# Reshaping a minibinder for a MarR-type helix-turn-helix protein

Target, an HTH marR-type domain-containing protein from Halorientalis (possibly just one domain of it): MSDAITAFERRLLSELATEERPPAALAVALDTDLGTILETTAALQARGLLERQGFDTCRLTDRGREHLAERPA

Starting minibinder, 94 residues: SKEEIIEFFKNAGEENPKEFLLKVVKFLKKESGIPEKEVKRAEKLLRRIAKGEAEKIAKYIKEQEKQLESAEEVFDELLSVLEEAEKVKKAKKQ

Modelled complex:
Amino acid sequence: MSDAITAFERRLLSELATEERPPAALAVALDTDLGTILETTAALQARGLLERQGFDTCRLTDRGREHLAERPA
Amino acid sequence: SKEEIIEFFKNAGEENPKEFLLKVVKFLKKESGIPEKEVKRAEKLLRRIAKGEAEKIAKYIKEQEKQLESAEEVFDELLSVLEEAEKVKKAKKQ
């Protein structure tokens, strides 16, 4: 069992670092389809790293911000 | 009924994802008073999505069905996801 996030998941969390974004905007920003975003955000939400409010927005939780910051530059 | 919805989703795992979603739309129309205009919109959008995305949307709807209380709620969720997918498709064509 692993607490690690994938590179794609980290890219998604990084898109939310400065502001919350709707799932559709995440799909455009990450050059993928909505289905992939919904699958990915569901996994991240289940781990407590982000919250998704339908199709209106996604935002980082405090745990999501901490997870993102743990990767050294 | 709720029991019929559960049985429908239980039995629908081996079909082409787009065909599965089209059957879902027709089944939900039968189970609720969804306006014909919305049904036709959902069917139109379903024909426009790629097979790979349809598979992921089908997985999403199966998961959401467990949490939703009625055929109308499941249909509204399906239509919403299809509209959002269309927005992404159009935005990427710029």

The site has a hydrophobic middle, formed by target L34, L38 and F55. Beside it lie target A24, A27 and V28 on a helix, and an acidic target loop of D31, T32 and D33. The binder meets this surface with helix 4, which carries E53, K56, K59 and Y60, and helix 5, which carries S80, V81, E84, A85, V88 and K92.

Every structure here is predicted, and each verdict on binding is computed from those structures rather than measured. Each mutant is compared with the parent sequence, meaning the best design so far.

## Helices 4 and 5 around target L34 and F55

How does the E53K+E84W mutant stack up against the parent sequence on binding?

Prediction: Far behind it. In the parent, binder E53 hydrogen-bonds to the backbone of target L34, and binder E84 rests on target F55. A lysine might seem a better neighbour for the nearby target D33, but the mutant has no reliable docking position, and either swap could be responsible.

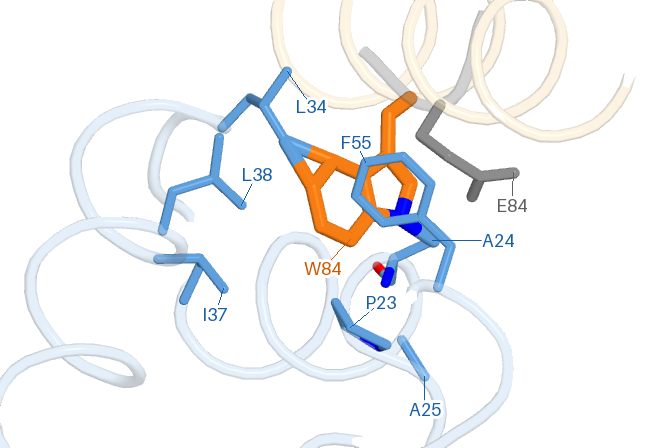
Binder E84W near target A24, L34 and F55, with the old side chain gray, the new one orange and target residues blue. Each close-up shows one of several predicted models, with close polar atoms joined by dashes; only those that persist from model to model count as bonds in the text.

After E38D+K56Q+S80K, is this a worse binder than the parent sequence?

Prediction: Yes, it binds worse. Binder Q56 still lies against target G35, but hydrogen-bonds to target E39 instead of T36. Binder position 80 stays on target F55, and binder position 38 makes no lasting contact either way. Binder E53 also loses its hydrogen bond to target L34, which may contribute to the decline.

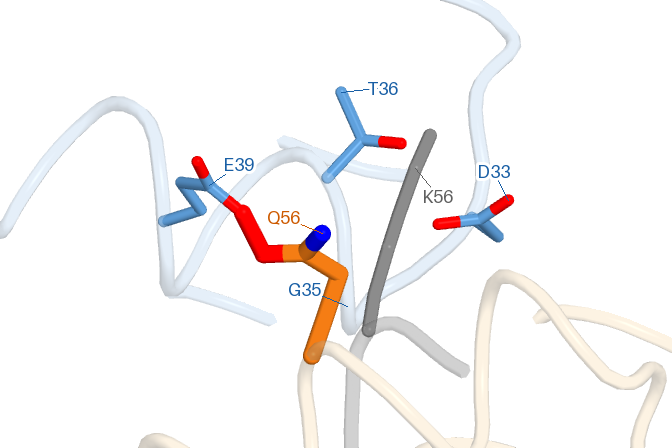
Binder K56Q beside target G35, T36 and E39.

Does the K56H+Y60D mutant still hold onto the target as well as before?

Prediction: No, it holds on far less well. Binder K56 hydrogen-bonds to target T36 in the parent, while binder Y60 covers target L38 and F55. The mutant cannot be placed with confidence. Putting a charged aspartate against that hydrophobic pair is a plausible cause, though the histidine may also matter.

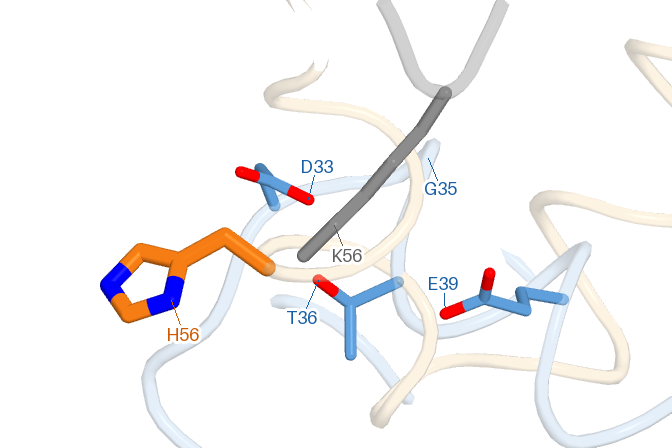
Binder K56H, overlaid on the parent's pose, near target G35, T36 and E39.

Does E53V+E84Q improve complementarity at the interface?

Prediction: No, binding worsens sharply. The swaps remove the acid at binder 53, next to target D33, and the one at binder 84, against target F55, and no convincing complex forms. Relieving a like-charge pairing is apparently not enough.

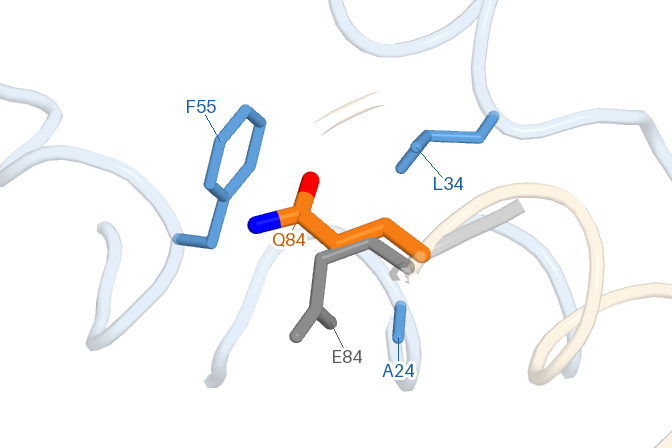
Binder E84Q with target A24, L34 and F55.

Is this binder improved by K56N+S80F+K92N?

Prediction: It appears not; binding worsens. Binder N56 loses the hydrogen bond to target T36. Binder N92 keeps a hydrogen bond to the backbone of target T32 but gives up the salt bridge to target D31, and binder E53 lets go of target L34. Binder F80 meets target F55, but the aromatic pairing seems not to offset these losses.

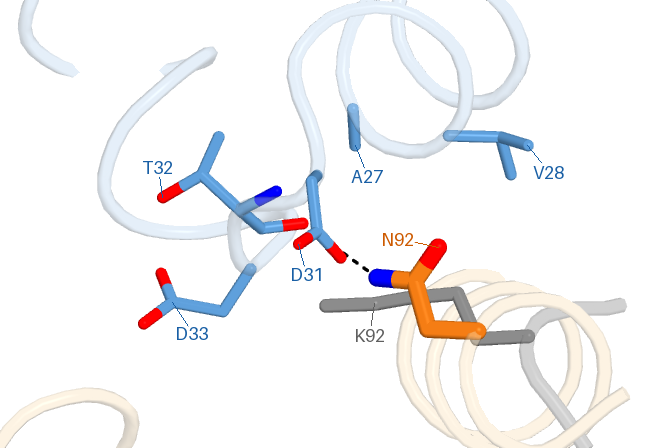
Binder K92N beside target D31, T32 and D33.

Where does Y60V+S80K+V81G stand against the parent sequence on binding?

Prediction: Ahead of it, and this mutant becomes the parent sequence. Binder V60 keeps the tyrosine's contacts with target L38 and F55 and adds target G54. Binder K80 stays on target F55 and gains a salt bridge to target D56, while binder G81 only grazes the ring that valine pressed against.

The smaller side chains may let helix 4 settle closer: binder I57 now reaches target F55, and binder K56 reaches target L38 and E39. The gain comes although binder E53 and K56 lose their hydrogen bonds and binder E84 leaves target F55. No single swap can take the credit.

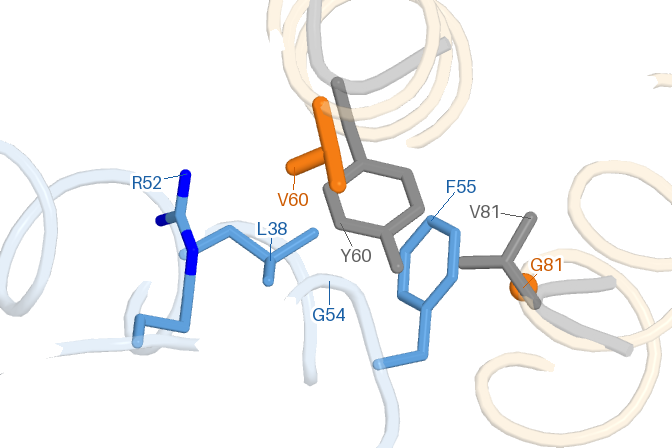
Binder Y60V+V81G near target L38, G54 and F55, with the old binder overlaid on the new pose.

Does V60R+E84I make this a worse binder than its new parent?

Prediction: Yes, it binds much worse. In the parent, binder V60 sits among target L38, G54 and F55, and binder E84 now touches target A24. The mutant finds no dependable fit, perhaps because a long, charged arginine suits that largely nonpolar patch poorly.

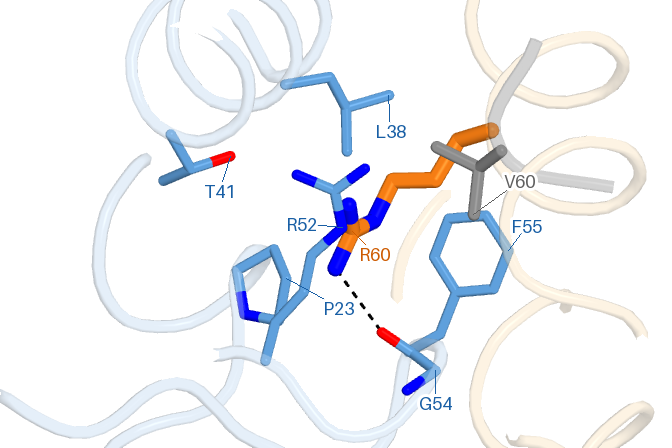
Binder V60R among target L38, R52, G54 and F55.

With K56D+V60W, does the binder grip the target as well as before?

Prediction: No, its grip is far weaker. Its placement is uncertain, so any explanation rests on the parent's contacts. Aspartate at binder 56 would face the like charge of target E39, and tryptophan may crowd the spot beside target G54 that valine fills.

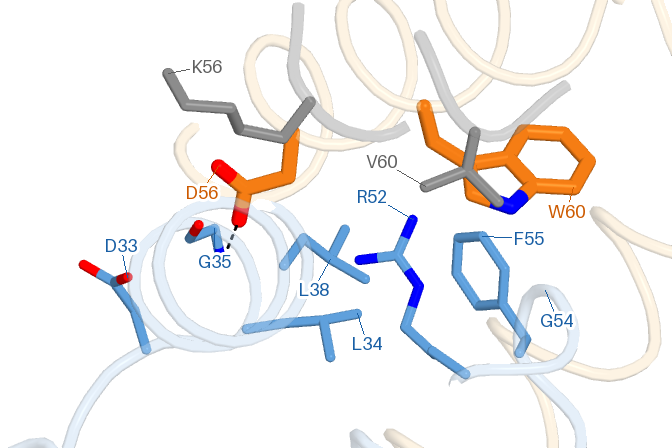
Binder K56D+V60W near target G35, L38, G54 and F55.

## The end of helix 5 and the target's acidic loop

Does I61N+A85I+K92Y give a more complementary interface?

Prediction: No, binding worsens greatly. In the parent, binder I61 brushes target F55, binder A85 sits against target L34, and binder K92 leans on target T32. The mutant has no trustworthy bound arrangement. Isoleucine may be too bulky at binder 85, but the three effects cannot be separated.

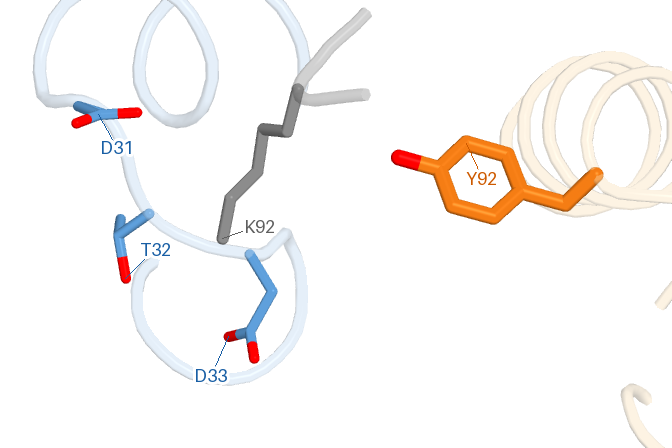
Binder K92Y, overlaid on the parent's pose, beside target D31, T32 and D33.

Is the binder improved by E84S+K92R?

Prediction: It appears so, and both swaps pass into the parent sequence. Where lysine only leaned on target T32, binder R92 also forms salt bridges with target D31 and D33 and hydrogen-bonds to the backbone of target D31. Arginine's broad, charged tip can engage several oxygens at once, which probably suits this loop. Binder S84 has only a faint touch on target A24, L34 and F55, and binder A91 gains contact with target V28, so the smaller serine may help too.

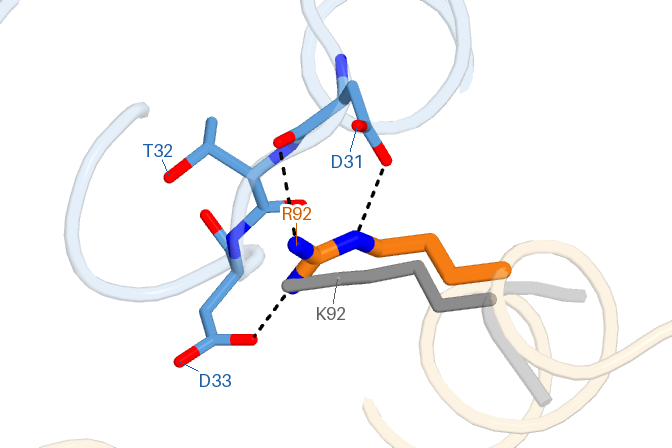
Binder K92R beside target D31, T32 and D33.

## Across the binder's two-helix face

How does V60L+V88I compare with the parent sequence on binding?

Prediction: Far behind it. The parent sets binder V60 against target L38, G54 and F55, and binder V88 against target A24, A27 and D33. Each swap adds just one carbon, yet no reliable complex emerges, suggesting that at least one position is sensitive to shape as well as hydrophobicity.

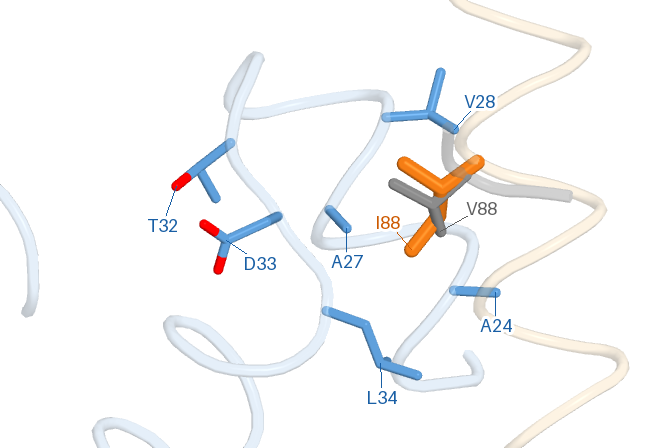
Binder V88I near target A24, A27, V28 and D33.

After K56L+G81N, is the binder worse than the parent sequence?

Prediction: Yes, it binds far worse. Leucine removes the charge of binder K56 beside target E39, and asparagine adds a polar side chain where binder G81 skims target L34 and F55. Either could hurt, and the docking is too uncertain to tell which.

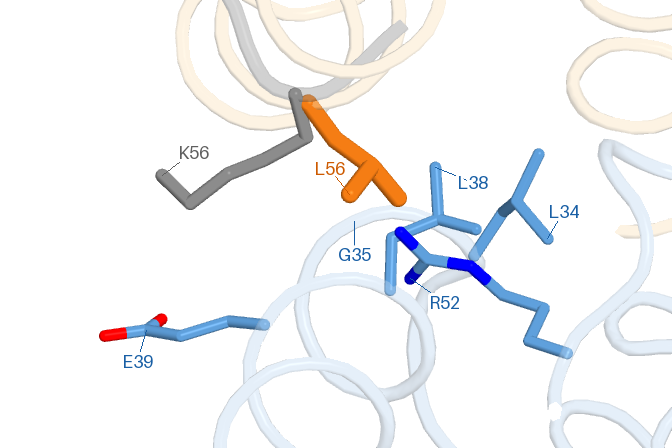
Binder K56L, overlaid on the parent's pose, near target G35, L38 and E39.

Does the G81S+R92K mutant hold on as well as its parent?

Prediction: No, it holds on much less well. The arginine that bridges target D31 and D33 is gone, and the binder no longer settles clearly on the site. Earlier parents dock with lysine at binder 92, however, so the added serine near target L34 and F55 may share the blame.

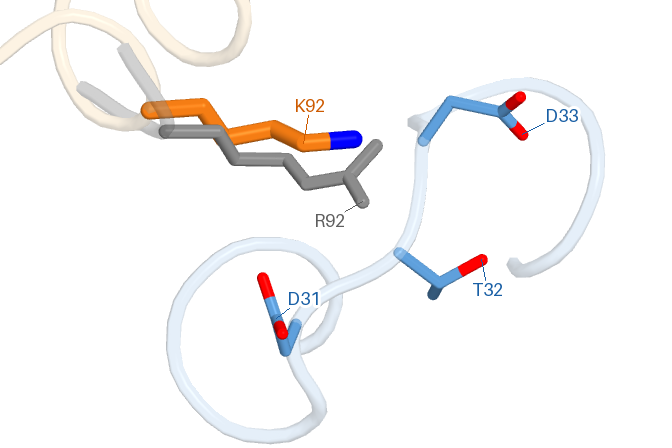
Binder R92K with target D31, T32 and D33.

Does E53V+V60M+Q64D improve the fit to the target?

Prediction: No, binding falls steeply. In the parent, binder E53 hydrogen-bonds to the backbone of target G35, binder V60 sits on the patch around target F55, and binder Q64 just reaches target G54. No well-defined complex remains. A valine side chain cannot make that hydrogen bond, which is one possible cause among the three swaps.

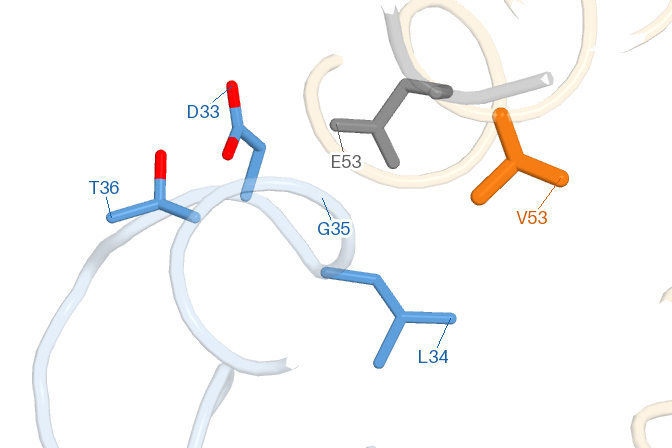
Binder E53V near target D33, L34 and G35.

Is this binder any better for A85V+A91S?

Prediction: It appears not; binding is much worse. Binder V85 and S91 touch target L34 and V28 respectively, just as the alanines do. Binder V88 loses target D33, and binder E77 comes near the like charge of target D56. These shifts hint at a nudged helix 5 but do not fully explain so large a drop.

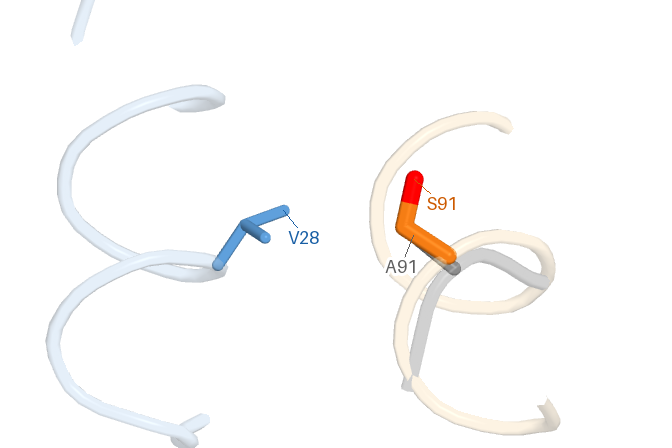
Binder A91S beside target V28.

How does E53D+K56Q stack up against the parent sequence?

Prediction: Ahead of it, and both swaps are kept. Binder D53 retains the hydrogen bond to the backbone of target G35 and remains near target D33, while binder Q56 lies on target G35, L38 and E39 as lysine does. The unchanged contacts do not explain the gain. K56Q also appears in an earlier mutant that fares worse, so its value may depend on the surrounding swaps.

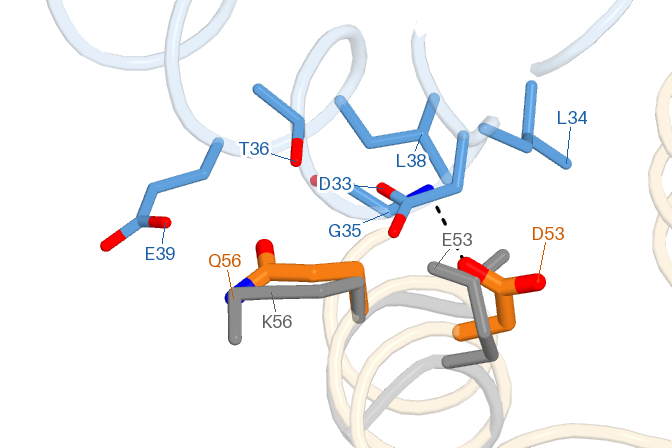
Binder E53D+K56Q near target D33, G35, L38 and E39.

## The whole interface

The best design carries E53D+K56Q+Y60V+S80K+V81G+E84S+K92R. It is predicted to bind far better than the starting design, with a confidently modelled interface.

Final sequence: SKEEIIEFFKNAGEENPKEFLLKVVKFLKKESGIPEKEVKRAEKLLRRIAKGDAEQIAKVIKEQEKQLESAEEVFDELLKGLESAEKVKKARKQ

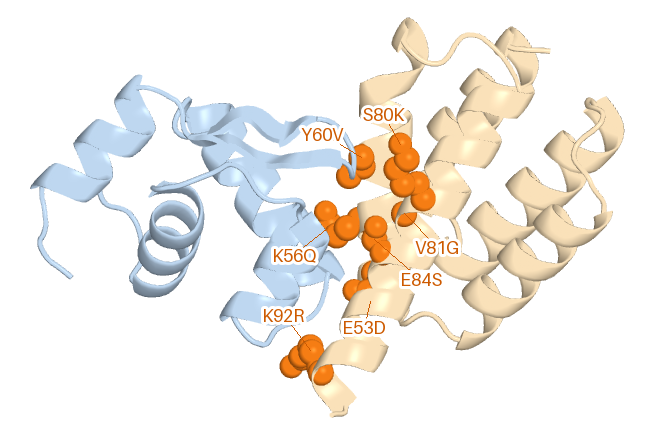
The final complex, with the target pale blue, the binder pale orange and the side chains that differ from the start as orange spheres.

What does this target want from a binder?

In the middle, the predictions favor compact side chains. Binder V60, helped by I57, covers the patch around target F55, with glycine at binder 81 and serine at 84 close by. Binder A85 meets target L34, and binder V88 and A91 lie along the target helix bearing A24, A27 and V28.

At the rim, they favor polar partners: binder R92 for the loop at target D31, binder K80 for target D56, and binder E63 for target R52. An acid at binder 53 hydrogen-bonds to the target backbone despite the like charge nearby, and glutamine at binder 56 lies across target G35, L38 and E39.

The predictions disfavor mutants that replace binder V60 with something charged or larger, enlarge binder G81, A85 or V88, remove the acid at binder 53, or give up the positive charge at binder 92. Because every swap is made alongside others, these preferences describe combinations more securely than single residues.